# Mutations at the interface of a minibinder and a DUF4309 protein

The target is a DUF4309 domain-containing protein from Fictibacillus. The site lies near its C-terminus, where a helix leads through a loop into an exposed β-strand.

Target sequence: MLPKKRANLLMTASLLTGSVLGTGMISFNDTAHAASSTASDQSTAKKDAAEKLNTTYYSAYEGHFPNNAFDFYIGKSTKADVHEKWGPPGTPISGNSDFEIYHAEMGNPGYALSYDKDNVLKEIRNLGTNVEREHSIGGITVKMLGEEIGSADHIRHLPNTGETSYIYETGDFELEFIMGKDGKADHVNLVNHQ

Starting design, an 87-residue minibinder: GPEVELQVLPDGKIKLVFKYDPTDEQFLRIFEALVEFYVEKLDLEEQEISSDHMKVFIDKDDNLNVIVSDDLYEEVEEKVLEILAQN

Structure prediction before any mutation:
Amino acid sequence: MLPKKRANLLMTASLLTGSVLGTGMISFNDTAHAASSTASDQSTAKKDAAEKLNTTYYSAYEGHFPNNAFDFYIGKSTKADVHEKWGPPGTPISGNSDFEIYHAEMGNPGYALSYDKDNVLKEIRNLGTNVEREHSIGGITVKMLGEEIGSADHIRHLPNTGETSYIYETGDFELEFIMGKDGKADHVNLVNHQ
Amino acid sequence: GPEVELQVLPDGKIKLVFKYDPTDEQFLRIFEALVEFYVEKLDLEEQEISSDHMKVFIDKDDNLNVIVSDDLYEEVEEKVLEILAQN
Repeated sequence: MLPKKRANLLMTASLLTGSVLGTGMISFNDTAHAASSTASDQSTAKKDAAEKLNTTYYSAYEGHFPNNAFDFYIGKSTKADVHEKWGPPGTPISGNSDFEIYHAEMGNPGYALSYDKDNVLKEIRNLGTNVEREHSIGGITVKMLGEEIGSADHIRHLPNTGETSYIYETGDFELEFIMGKDGKADHVNLVNHQ
Repeated sequence: GPEVELQVLPDGKIKLVFKYDPTDEQFLRIFEALVEFYVEKLDLEEQEISSDHMKVFIDKDDNLNVIVSDDLYEEVEEKVLEILAQN
């Protein structure tokens, strides 16, 4: 069941990007590995992003994301299941979000999750990594979508943010790429096909 | 244009095959221009396009493909060629 146009516009509002660094985090300067192979690194990043795109697309037919979120299925997993495996979510920056946030760290992407009234997973968003984003969802371009997974089933412009939503109907689910003005994915949403 | 192949599909839509591998920037600009064109042409309220309006993708030969209705294909072809000529 496809959502109505006006309702979908509201559902696709606002990116929840909470890159809050704790004061106890140890950061290393990784300046040494970038300089001598820039063209080779860009080719590797494009290849890595395309692999992530394909894996994400095919996993979406099963109602989950690959990798760190592999065990969490839309319509099946519960808030307790997520808290058991990932622990408590991060502190919300704003008091009114329906999403629990697990912030990106150490090369792992961040995730935002929402639940229905029975605490069953309703939507999960891959927010991408804090570093080397071009090797994961941040390397996904509009052209790469057209190359790897074909034409979107729906395309919506989001006037509040200037972003564009590219929606793929993946079986019982919808996979939505929220593309920034630079034509690269800001985040990727997975939700029930309504 | 001379580098565009036109195919009539079984449902009556037109498939335009541009014998050109666009850059990421060109592809994005094509997509944005076509969405704007369709929203204005069809007076769509929410700036939403479905695959029934158009399909835009890259085929296995790295050619840009655009599938559109038979009454709009000439305008679409012209807009795409204009964008491709800018780079």

The target helix carries Val142, Lys143, Gly146 and Glu147, the loop includes Gly150 and Ser151, and the strand presents Asp153 to His157. Thr141, Tyr166 and Gly183 lie alongside. All structures and effects on binding described here are computational predictions, not laboratory measurements. Each trial mutates the baseline, meaning the best design so far, and is compared with it.

## Along the target strand

Trial 1 combines E46W and S51Y, and gives a large predicted loss. In the binder's loops, Glu46 only grazes target His157, while Ser51 pairs its backbone with target Asp153. Trp46 reaches target Ile155 and His157, and Tyr51 keeps the backbone bond while also touching target Ser151. However, the binder shifts: its Gln47 loses a backbone bond to His157, and its Phe31 leaves target Val142. The added bulk may displace the binder, although neither mutation is tested alone.

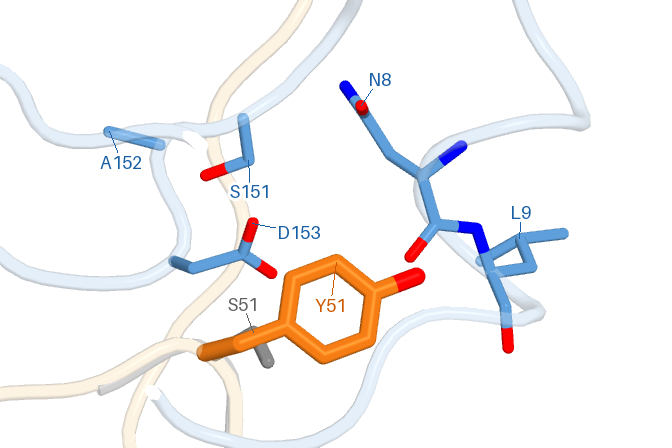
S51Y near target Ser151, Ala152 and Asp153, with the old binder overlaid on the new pose, the old side chain gray, the new one orange and target residues blue. In every panel, a dashed line is a polar contact in that particular model; the text goes by what most predictions agree on, which may be fewer bonds.

Trial 2 introduces I49V, and predicted affinity increases. Both residues, in binder strand 3, form a backbone hydrogen bond with target Ile155. Valine keeps the β-branched shape that suits a strand and is one carbon smaller. Elsewhere, binder Phe57 loses contact with target Gly146, so the contacts do not explain the gain. I49V enters the baseline.

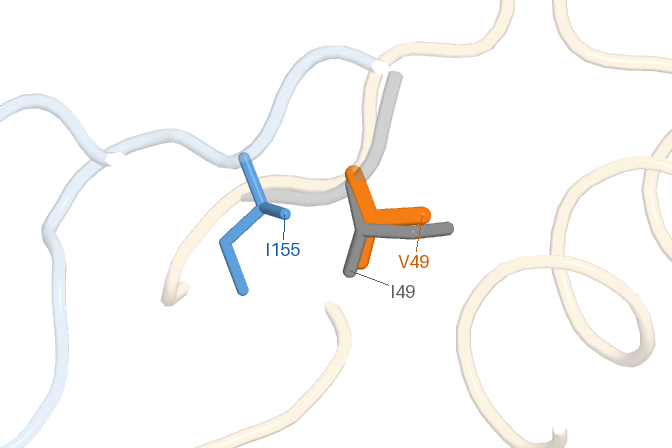
I49V beside target Ile155.

In trial 3, S50H is predicted to be harmful. Ser50, also in binder strand 3, has only marginal contact with target Asp153 and His154. The histidine rests against His154 and hydrogen-bonds to it. These contacts leave the loss unexplained, and show that an added hydrogen bond need not improve a design. Serine is retained.

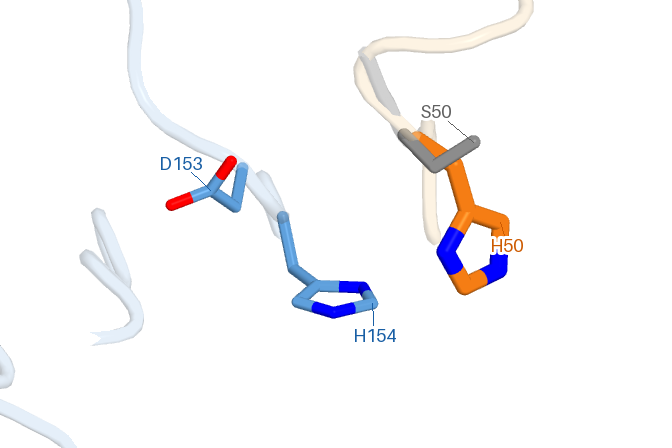
S50H beside target Asp153 and His154.

## The binder's contact loops

Trial 4 pairs D21K with S51A, and the predicted effect is strongly negative. Binder Asp21 forms a salt bridge with target Lys143, whereas Lys21 brings a like charge and hardly meets that residue. Binder Asp24 also loses its hydrogen bond and packing with target Thr141. Ala51 preserves the serine's contacts with target Asp153, which suggests, without proving, that the charge reversal is responsible. The baseline is unchanged.

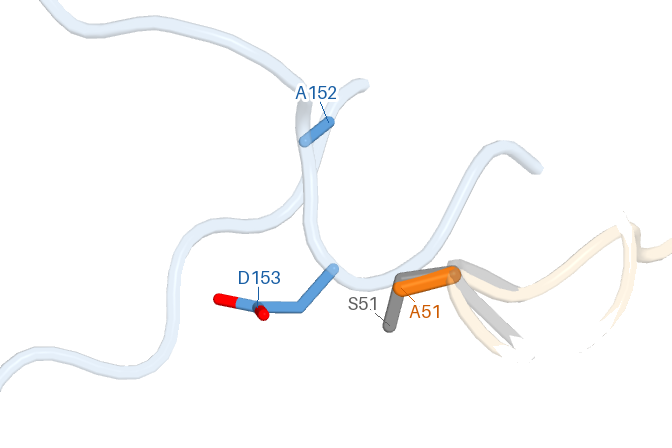
S51A beside target Ala152 and Asp153.

Trial 5 tests Q47S, and predicted affinity decreases sharply. Gln47, in a binder loop, pairs its backbone with target His157. The variant cannot be placed reliably on the target and is set aside. Serine can in principle make the same backbone bond, so that contact alone does not account for the result.

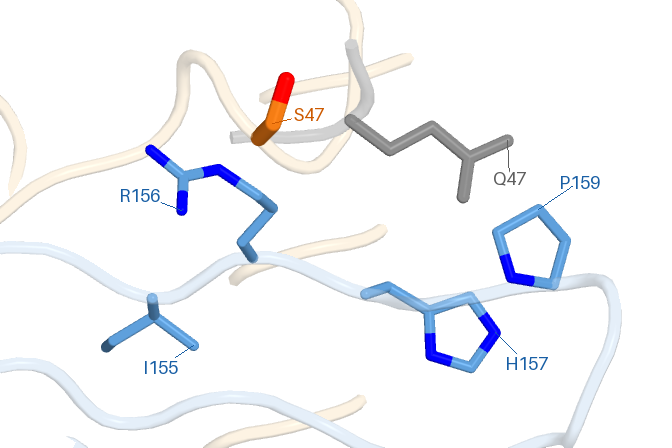
Q47S overlaid on the baseline pose, near target Ile155, Arg156, His157 and Pro159.

## Around the target helix and adjoining loop

In trial 6, L28G causes a large predicted loss. Leu28, in binder helix 1, lies against target Val142 and Gly183, while the glycine variant has no well-defined binding mode. Glycine removes the nonpolar side chain and tends to destabilize helices, and either effect could contribute. Leucine stays.

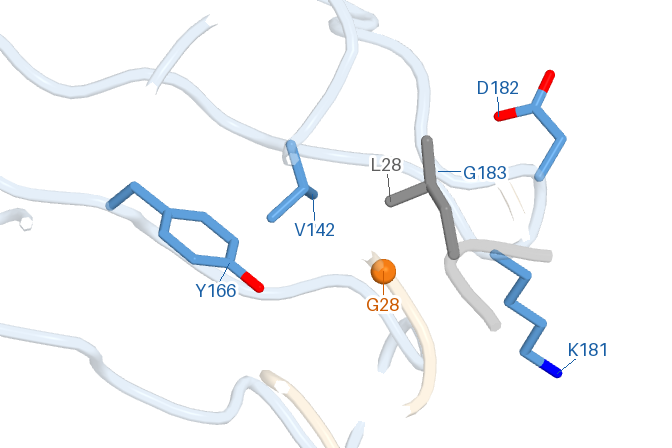
L28G near target Val142, Tyr166 and Gly183.

Trial 7 combines F27Q and I58Y, which together are predicted to be very harmful. Phe27 in binder helix 1 covers target Val142 and Lys143. Ile58 in binder strand 4 fits against target Lys143, Gly146 and Glu147, with a backbone bond to Gly146. The variant's placement is uncertain. Glutamine may supply too little nonpolar surface, or tyrosine may crowd the target helix, but the two effects cannot be separated. Neither mutation is kept.

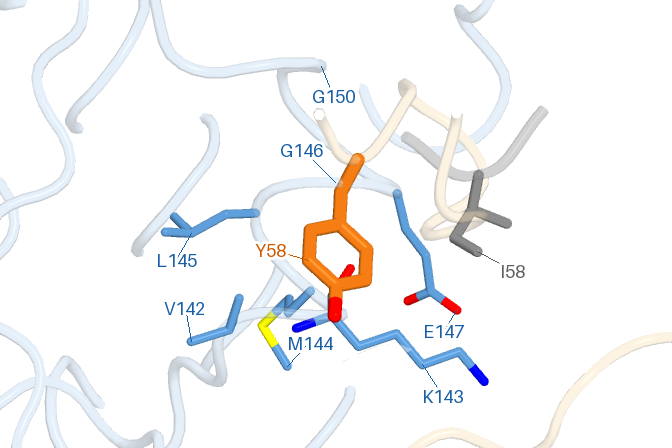
I58Y overlaid on the baseline pose, near target Lys143, Gly146 and Glu147.

With D24H in trial 8, predicted affinity decreases greatly. Asp24 in binder helix 1 hydrogen-bonds to target Thr141 and sits against Thr141 and Lys143. Histidine yields no dependable model of the complex. A small, negative side chain plausibly suits this hydroxyl group and nearby positive charge better than a ring does. Asp24 remains.

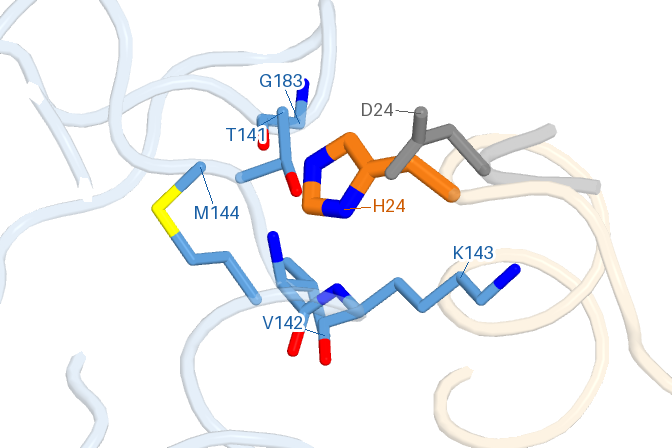
D24H overlaid on the baseline pose, near target Thr141, Val142 and Lys143.

Trial 9 makes the mutation V56L, with a strongly negative predicted effect. Val56 in binder strand 4 hydrogen-bonds through its backbone to target Ser151, and the leucine variant has no reliable placement. Since that bond does not involve the valine side chain, the cause may be indirect, perhaps lost β-branching or altered packing within the binder. Valine is kept.

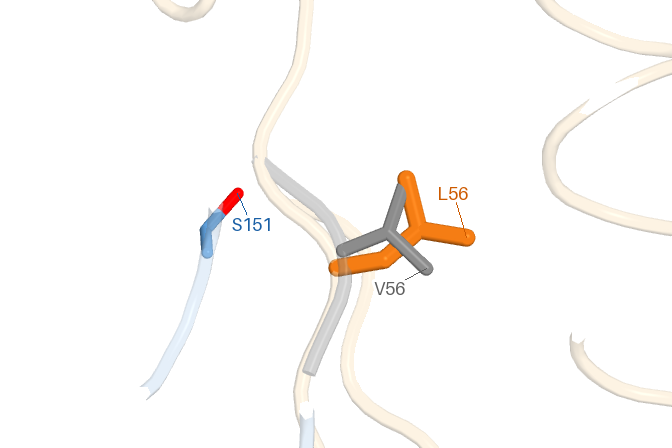
V56L overlaid on the baseline pose, beside target Ser151.

Trial 10 joins F27R with E48L and produces a large predicted loss. Arginine replaces the binder's aromatic contact with target Val142 and Lys143 by a positive side chain. In binder strand 3, leucine cannot reproduce Glu48's salt bridge to target Arg156 or its hydrogen bond to target His154. Either change could explain why the modelled complex becomes uncertain, and neither is adopted.

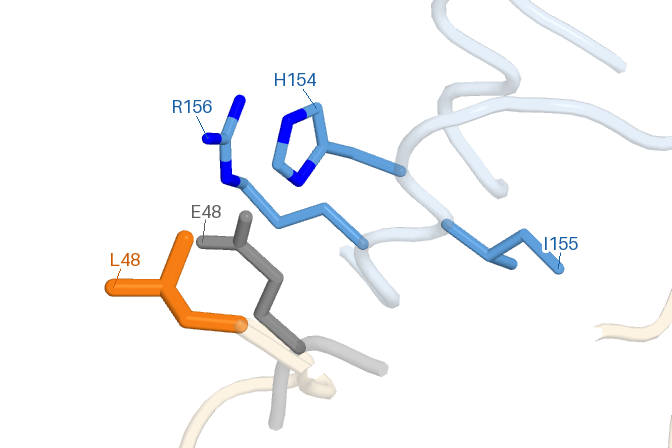
E48L overlaid on the baseline pose, near target His154, Ile155 and Arg156.

In trial 11, F27N alone is predicted to be very harmful. Without the ring that covers target Val142 and Lys143, the binder has no clear position on the target. Glutamine, arginine and asparagine are all polar and all accompany large predicted losses here, although only asparagine is tested in isolation. Binder position 27 therefore appears to need a substantial hydrophobic surface, and phenylalanine stays.

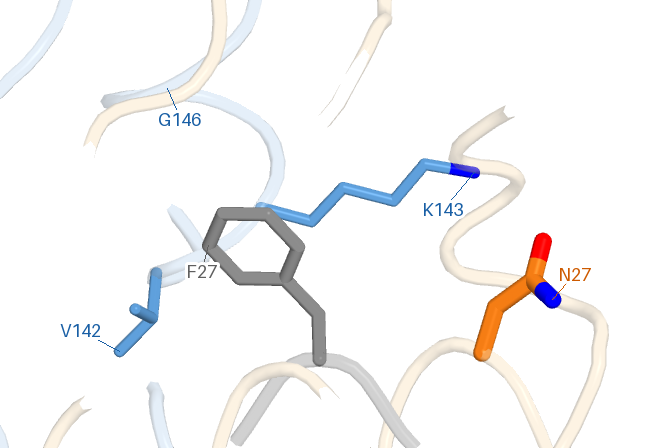
F27N overlaid on the baseline pose, near target Val142, Lys143 and Gly146.

Trial 12 combines S51A and D62Q for a predicted gain. Binder Ala51 keeps the backbone bond and packing with target Asp153. Asp62 in binder strand 5 forms a salt bridge with target Lys5 but lies close to the negative target Glu147. Gln62 gives up the bridge and hydrogen-bonds to Glu147. The binder shifts, and its Phe57 regains contact with target Gly146. Relief of charge repulsion is a plausible explanation, but D62Q is not tested alone. Both mutations enter the baseline.

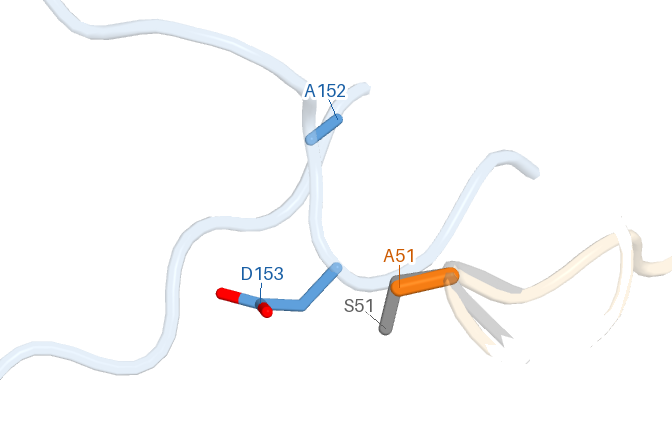
S51A beside target Ala152 and Asp153, with the old binder overlaid on the new pose.

## The target strand and its surroundings

Trial 13 introduces F31N and V35H, and the pair is predicted to be helpful. Both lie in binder helix 1. Phe31 contacts target Val142, Ile155 and Tyr166, which Asn31 only brushes. Val35 touches Ile155, while His35 keeps that contact, hydrogen-bonds to the Ile155 backbone and reaches target His157. The pose shifts, bringing binder Phe27 against target Gly146 and binder Phe57 against target Ser151. The new bond and altered fit may outweigh the lost aromatic packing, though neither mutation can be credited separately. Both are carried forward.

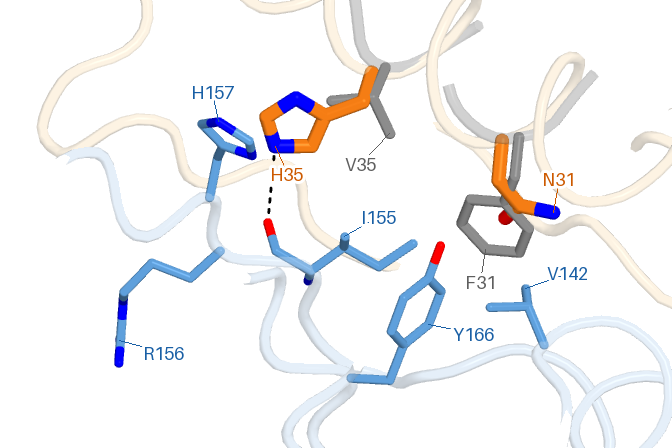
F31N and V35H near target Val142, Ile155, His157 and Tyr166.

Trial 14 pairs Q47S with K60W and is predicted to be harmless, with no clear gain. Binder Ser47 retains the glutamine's backbone bond and packing with target His157. Lys60, in a binder loop, has no consistent target contact, whereas Trp60 rests against target Lys4 and Lys5. The contrast with trial 5 suggests that the effect of Q47S depends on context: either the tryptophan compensates or the newer baseline tolerates serine. The baseline is unchanged.

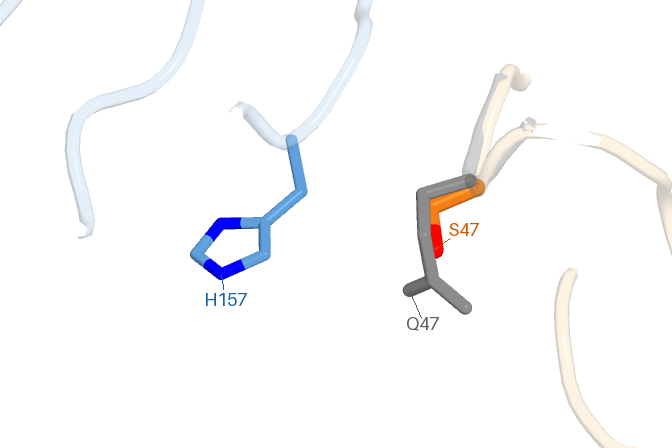
Q47S beside target His157.

In trial 15, A51H and F57H together give a large predicted loss. Binder His51 keeps the alanine's contacts and adds hydrogen bonds to target Asp153. In binder strand 4, Phe57 lies against target Gly150 and Ser151, while its replacement meets Gly146 and Gly150. Binder Glu46 takes over contact with target His157 from Gln47, binder Asn31 settles against target Tyr166, and binder Glu48 loses its hydrogen bond to target His154. Disturbed strand pairing or the more polar ring at position 57 may outweigh the added contacts. Neither mutation is kept.

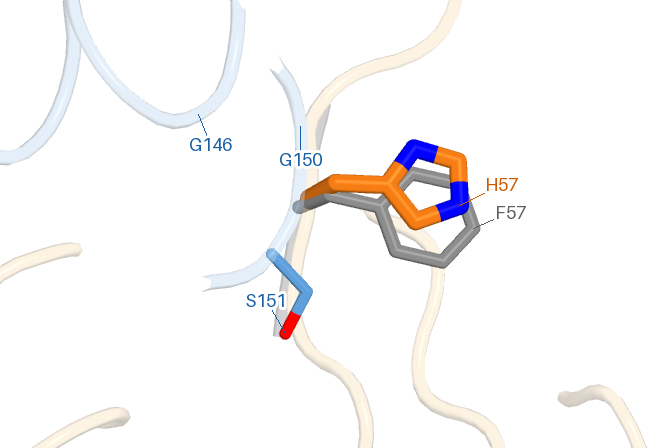
F57H near target Gly146, Gly150 and Ser151.

## The whole interface

The best design is that of trial 13, which carries F31N, V35H, I49V, S51A and D62Q. Its predicted affinity is much higher than that of the starting design, and its interface is modelled with confidence.

Final sequence: GPEVELQVLPDGKIKLVFKYDPTDEQFLRINEALHEFYVEKLDLEEQEVSADHMKVFIDKDQNLNVIVSDDLYEEVEEKVLEILAQN

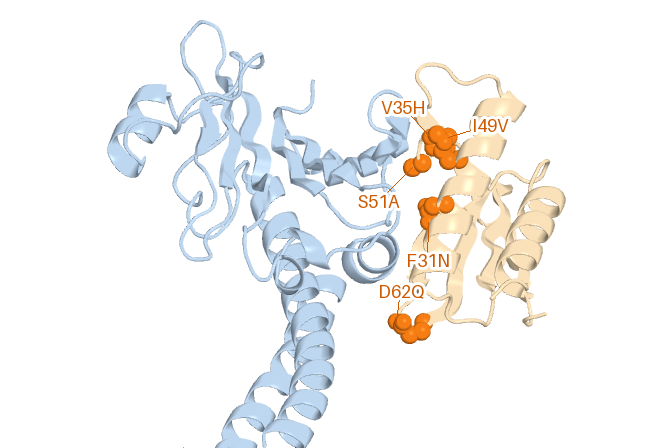
The final complex, with the target pale blue, the binder pale orange and side chains that differ from the start as orange spheres.

At the target helix, the predictions favor hydrophobic binder residues, Phe27 and Leu28, over Val142, and acidic ones, Asp21 and Asp24, beside Lys143 and Thr141. Near target Glu147, they favor a design with neutral, hydrogen-bonding Gln62. Binder Val56, Phe57 and Ile58 follow the end of the helix and the adjoining loop.

Along the target strand, the favored binder pairs its backbone through positions 47, 49 and 51, with glutamine, valine and alanine respectively. Its Glu48 offers a negative charge to target Arg156, and its His35, introduced with Asn31, bonds to the backbone of target Ile155.

The predictions disfavor a polar residue at binder position 27, glycine at 28, histidine at 24 or 50, and leucine at 56, while serine at 47 is a context-dependent risk. On the weaker evidence of paired mutations, they also argue against a positive charge at 21 and bulky rings at 51.